The target was a bacterial protein containing DUF4160, a domain of unknown function. Its site centered on the loop from L41 to L47, flanked by strand residues L31, E32 and M34 and a helix bearing I48, R49, Q51, K52 and K55. The binder was a nanobody, numbered sequentially rather than by an antibody scheme. All structures and binding effects described here were predicted, and none was measured.

Target sequence: MPRISMFFGIVVYMYYDDHKPPHFHASYEGLEAMFDFEGNLIKGFMLIRAQKLIKEWCSLHKKELKENWESARESKPLNWVEPLR

Starting nanobody: QVQLVESGGGLVQAGDSLTLSCAASGRISSNYVFGWFRQHPGKEREFVASIRWSDGSTYYADSVKGRFTISRDDVKNMVYLQMNSLKPEDTAVYYCAAQRIVTSPRSTGPDAYWGQGTQVTVSS

This is the structural model for those sequences.
Amino acid sequence: MPRISMFFGIVVYMYYDDHKPPHFHASYEGLEAMFDFEGNLIKGFMLIRAQKLIKEWCSLHKKELKENWESARESKPLNWVEPLR
Amino acid sequence: QVQLVESGGGLVQAGDSLTLSCAASGRISSNYVFGWFRQHPGKEREFVASIRWSDGSTYYADSVKGRFTISRDDVKNMVYLQMNSLKPEDTAVYYCAAQRIVTSPRSTGPDAYWGQGTQVTVSS
């Protein structure tokens, strides 16, 4: 599964053959959840600290997330997204 | 501001079914996710299943997928875990958990609310 970013112990990744609606996955401290591109948790369970960081990161990179989603649907390589600083 | 009380644990035989219940009280809103976790002796808690309160969207750990079902009753503020085809490796203390879905990077509060746990023992 391709990683598309990593910051503060959070690993962000996106599946090529995943289902609608558009989303990404994040893992943190053994927990895993799915998020929309606004950084809202849609499935799974994630500590609030990680949710806050993911939401901030999404606010900066929403366009890049949408581009990666489209690339995944077309089986094209995904791009690394700049980590949250 | 959320309190969680689990019930329904017990001793069962391998292959049996069991339903756990979690009674939630306090301020529960559509921006909460509820989950079940379990803790095997000497190990850290592990995720079992979650349900998003607003629309009932569920997510399952691979080890229980197809055997366990999480559900909710948003009138009674109950969360359930239906456990089918139980195996000895399902033996654990099961905890109900609740957590807000963050709406702002500035959100505050505890990482999660936890119940006291209920023991499930599956004998061979």

At the outset, nanobody residues V33, F37, F47, A97, Q99 and A112 surrounded target F45. CDR2 lay along target residues L41 to G44, and CDR3 reached the helix. All substitutions below were made in the nanobody.

## Variant 1: S50R

S50, in CDR2, rested against target G44 and hydrogen-bonded to its backbone. With S50R, predicted binding went down. The complex could not be modelled reliably, perhaps because arginine was too long for a position so near the target's main chain. Serine was kept.

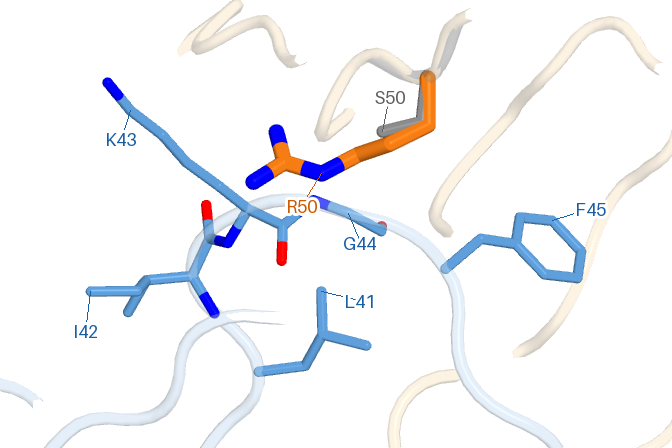
S50R laid onto the earlier pose beside target L41 to F45, with the old side chain gray, the new one orange and target residues blue. Here and below, any dashes link polar atoms that lie close in one sampled model; the discussion ignores those that don't recur across predictions.

## Variant 2: V33I

V33, in CDR1, touched target F45. Predicted affinity for the V33I variant stayed about the same. Isoleucine also reached target L41, but nanobody R100 lost contact with target I48, and the two effects may have cancelled. The substitution was not retained.

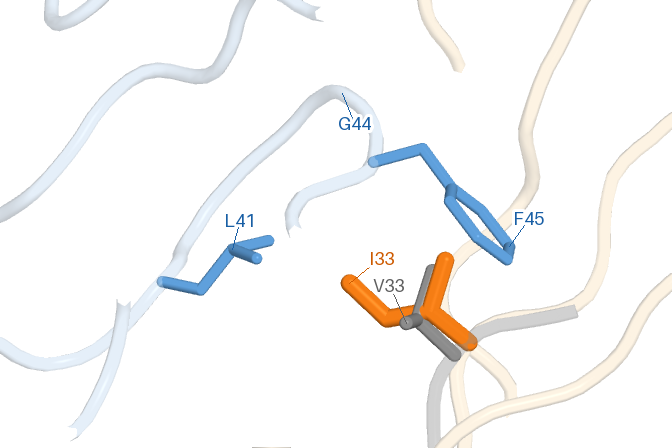
V33I with target L41, G44 and F45.

## Variant 3: T58N

T58, in CDR2, only grazed target K43. Introduced into this binder, T58N was roughly neutral for predicted binding. Asparagine remained just as peripheral, which probably explained the indifference, although nanobody R100 again lost target I48. The starting design remained in place.

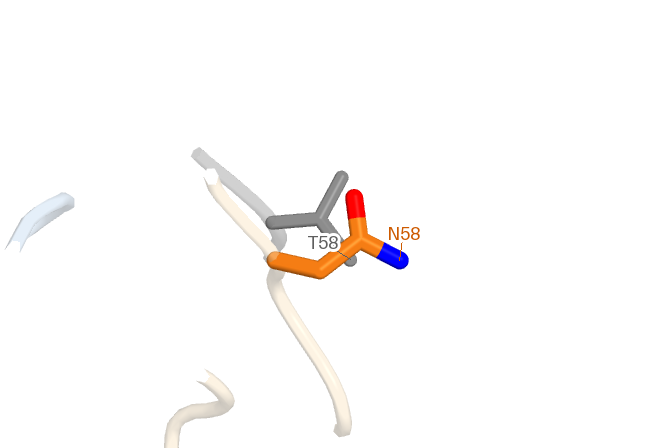
T58N, with no target residue near enough to be drawn.

## Variant 4: S107I+D111E

In CDR3, the backbone of S107 hydrogen-bonded to target K52, while D111 lay against target L47. S107I+D111E seemed favorable to binding in the predictions, and this variant became the best design so far.

I107 preserved the backbone bond. E111 touched target L47 and I48, hydrogen-bonded to the backbone of I48 and R49, and formed a salt bridge with R49. Glutamate's extra methylene plausibly carried the carboxylate to the start of the helix, where exposed backbone amides welcome a negative charge. Neither substitution was tested alone, however, so the credit could not be divided.

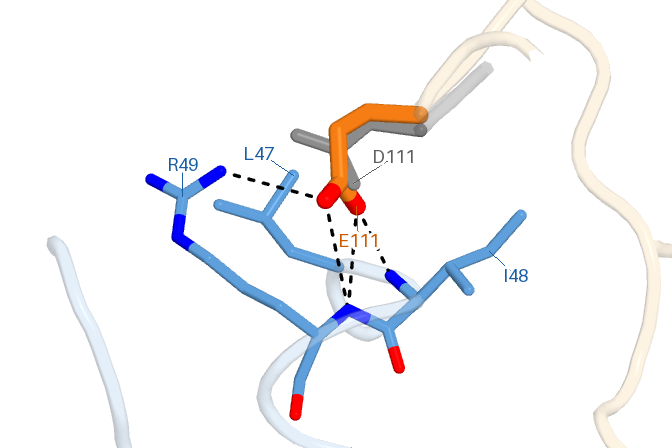
D111E with target L47, I48 and R49.

## Variant 5: V102W

V102, in CDR3, sat against target I48, Q51 and K52, its backbone hydrogen-bonded to Q51. The V102W variant was predicted to bind less tightly than the best design so far. Tryptophan kept those contacts and added target K55, but nanobody I107 lost its bond to target K52. The large ring may have displaced the neighboring stretch of CDR3, and valine was retained.

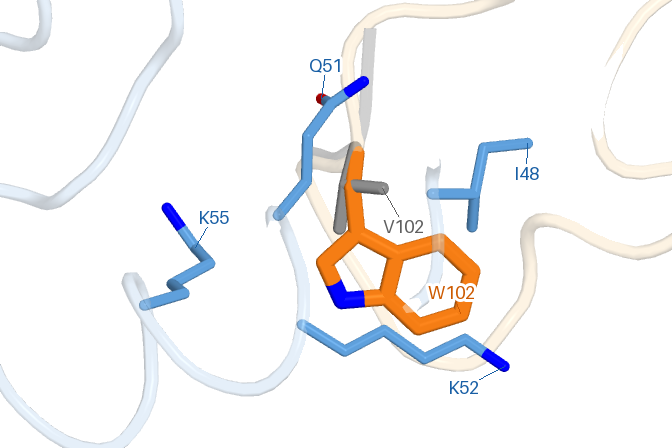
V102W with target I48, Q51, K52 and K55.

## Variant 6: S50T+Y59I

S50 now touched target F45 as well as G44. Y59, also in CDR2, covered target E32, M34, K43 and G44 and hydrogen-bonded to E32. S50T+Y59I lowered predicted affinity sharply and was discarded. No dependable binding arrangement emerged. Threonine's methyl group may have crowded the target loop, or isoleucine may have failed to replace the broad tyrosine ring and its hydroxyl.

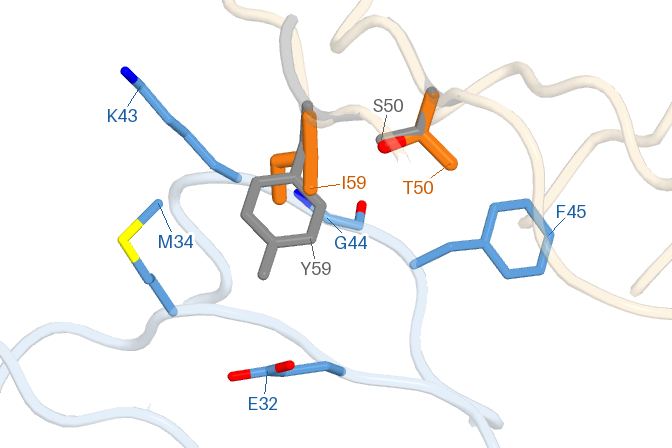
S50T+Y59I laid onto the earlier pose, with target E32, M34, K43, G44 and F45.

## Variant 7: S50D+S57H

This variant altered S50 together with S57, a CDR2 residue touching target K43. With S50D+S57H, predicted binding fell steeply, and the nanobody's placement became uncertain. Burying aspartate's charge against the target backbone could have been costly, though histidine might also have sat poorly beside the lysine. Both serines stayed.

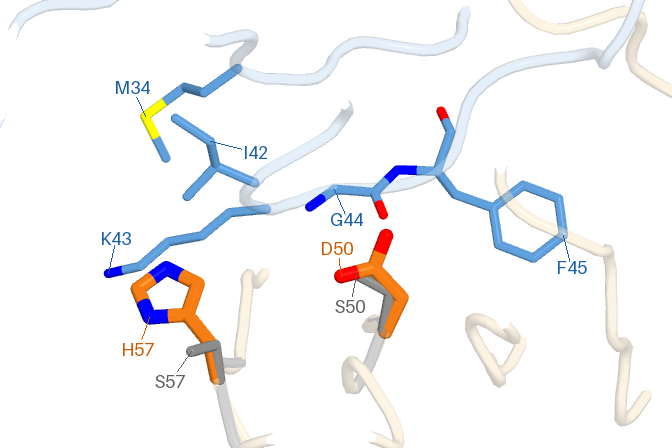
S50D+S57H laid onto the earlier pose, with target M34 and I42 to F45.

## Variant 8: I101L+T103Q

In CDR3, I101 contacted target L41, while T103 lay at the fringe of target K55. Predicted affinity for the I101L+T103Q variant dropped a long way, and it was set aside. Without a trustworthy model, contacts offered no explanation. Both substitutions removed a beta-branched side chain, which might have changed the loop's shape.

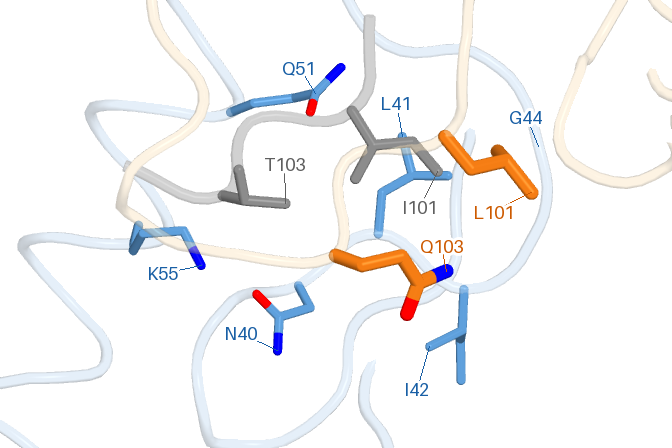
I101L+T103Q with target N40, L41, I42, G44, Q51 and K55.

## Variant 9: V102E

V102E placed an acid where valine met target I48, Q51 and K52. It was a severe setback for predicted binding and yielded no convincing complex. Despite the nearby target lysines, this position apparently needed a compact nonpolar side chain, a reading that also fitted the tryptophan result. Valine remained.

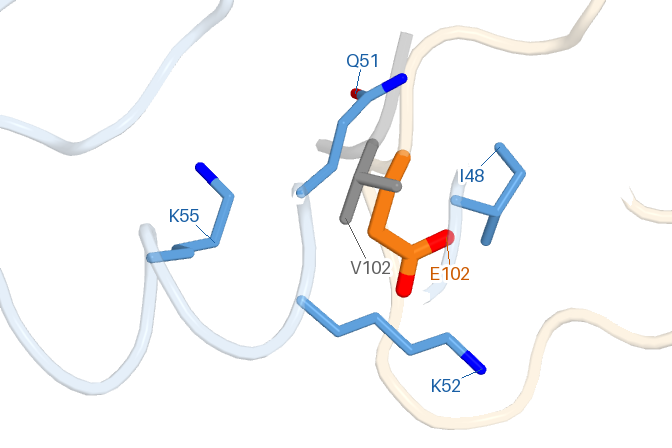
V102E with target I48, Q51, K52 and K55.

## Variant 10: S50L

S50L put a hydrophobic residue in place of the serine adjoining target G44 and F45. It appeared strongly unfavorable to predicted binding and was rejected. As with every other replacement of S50, the binding geometry was left unresolved. All had been larger than serine, suggesting that there was little room where the nanobody met the target's glycine.

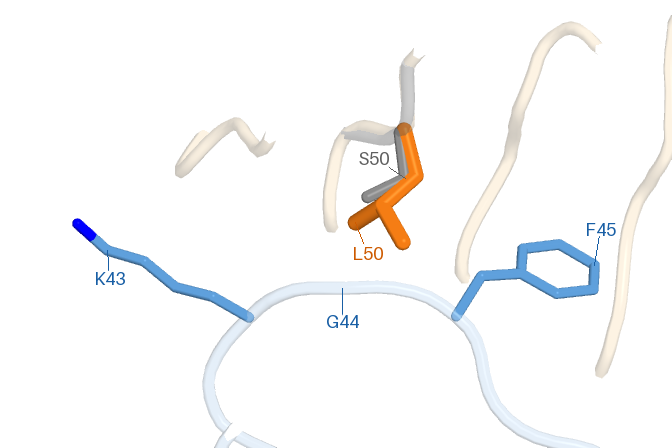
S50L laid onto the earlier pose, with target K43, G44 and F45.

## Variant 11: Q99T

Q99, in CDR3, touched target F45, L47 and I48 and hydrogen-bonded to target Q51 and the M46 backbone. The Q99T variant was predicted to bind far more tightly and became the best design so far.

Threonine retained only the F45 contact, and nanobody S57 lost target K43, so the contacts did not explain the gain. A short, branched residue may have relieved crowding or steadied the base of CDR3.

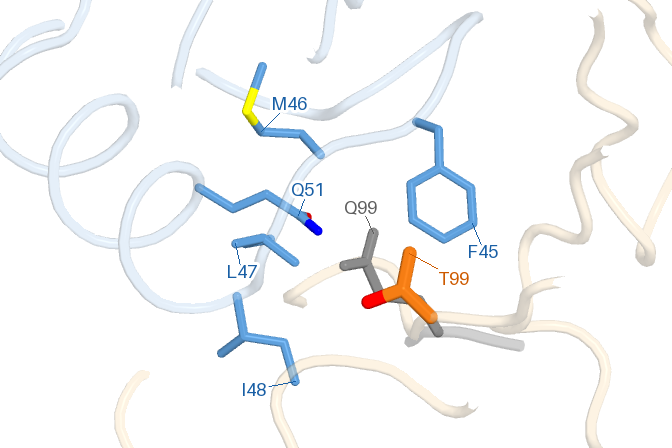
Q99T with target F45 to I48 and Q51.

## Variant 12: I101Q

I101Q replaced the isoleucine resting on target L41. It left predicted affinity essentially unchanged. Glutamine hydrogen-bonded to the L41 backbone instead, apparently exchanging a nonpolar contact for a polar one of similar value. Isoleucine was carried forward.

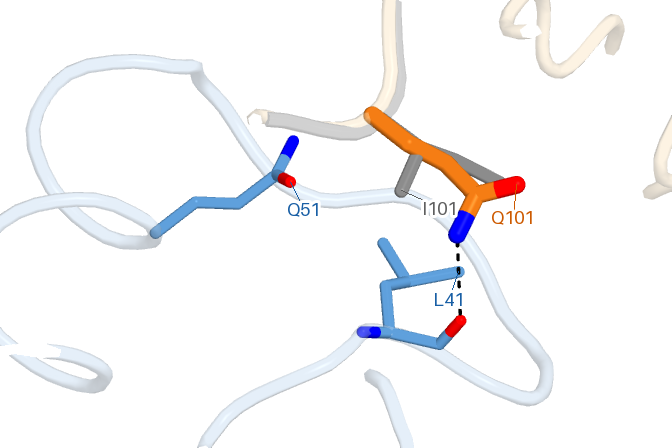
I101Q with target L41 and Q51.

## Variant 13: R100V

R100, in CDR3, now engaged the target only through a backbone hydrogen bond to Q51. With R100V, predicted binding held about level. Valine kept that bond and added contact with target I48, suggesting that the main chain mattered more here than the side chain. Arginine stayed.

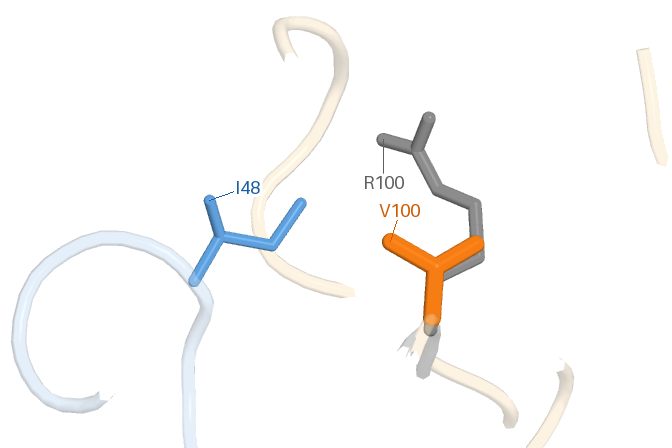
R100V with target I48.

## Variant 14: F34V+T99L

F34, in CDR1, lay only marginally against target F45, which T99 contacted directly. Predicted affinity for the F34V+T99L variant declined greatly, and it was not adopted.

Leucine reached target F45 and M46, while V34 made no consistent contact. Nanobody S50 lost both its bond and its packing with target G44, and I101 lost target L41. A larger residue at 99 may have pushed the target loop away, or removing the phenylalanine may have unsettled the nanobody's core.

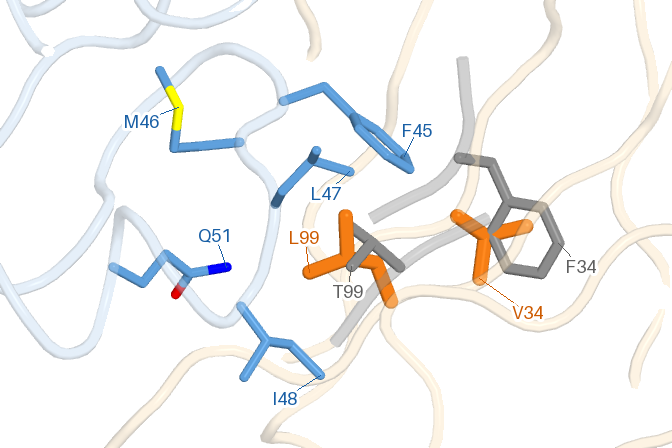
F34V+T99L with target F45 to I48 and Q51.

## Variant 15: R52N

Nanobody R52, in CDR2, touched target I42 and hydrogen-bonded to the backbone of target L41. R52N improved predicted binding and gave a new best design so far. Asparagine bonded to the I42 backbone instead, and nanobody S57 regained target K43. The shorter, neutral side chain probably let CDR2 settle against this lysine-bearing loop.

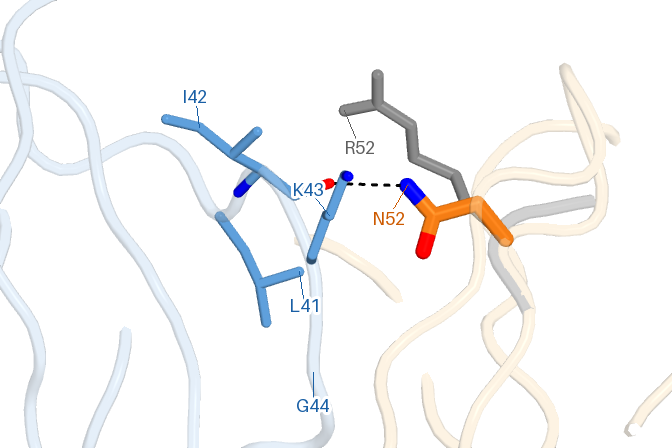
R52N with target L41 to G44.

## Variant 16: Y32F+I101P

Y32, in CDR1, had no lasting contact with the target, whereas I101 still met target L41. Y32F+I101P seemed unfavorable to predicted binding and was dropped. F32 likewise stayed clear of the target and proline still touched L41, so contacts left the decline unexplained. Proline's backbone constraint or the missing tyrosine hydroxyl could have been responsible.

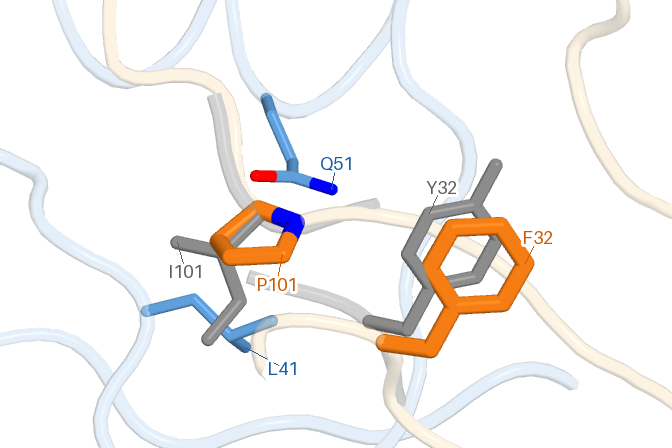
Y32F+I101P with target L41 and Q51.

## The final design and the target's preferences

The best design overall was variant 15, carrying R52N+Q99T+S107I+D111E. It was predicted to bind far better than the starting nanobody, and its interface was modelled with confidence.

Final nanobody: QVQLVESGGGLVQAGDSLTLSCAASGRISSNYVFGWFRQHPGKEREFVASINWSDGSTYYADSVKGRFTISRDDVKNMVYLQMNSLKPEDTAVYYCAATRIVTSPRITGPEAYWGQGTQVTVSS

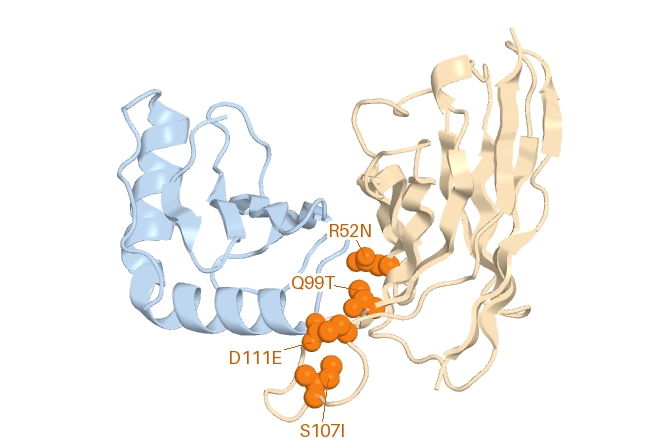
The whole final complex, with the target pale blue, the nanobody pale orange and side chains differing from the start as orange spheres.

The predictions favored enclosing target F45 with aromatic and small side chains: nanobody F37, F47, A97 and T99, of which only position 99 was varied. Along target I42 to G44, they favored small polar residues able to bond to the backbone, namely N52 and S50. Nanobody Y59 spanned this loop and the adjacent strand, although its contribution was never isolated.

At the target helix, the predictions favored compact, nonpolar V102 and the I107 and E111 pair. In the final model, I107 touched target I48, and E111 kept its bonds to the target backbone, though the earlier salt bridge was no longer evident. Nanobody positions 33, 58, 100 and 101 each tolerated the single substitution tried alone there. The predictions argued against enlarging S50, placing a bulky or acidic residue at 102, or keeping the longer glutamine at 99 and arginine at 52. Close fit to this target appeared to matter more than additional contacts.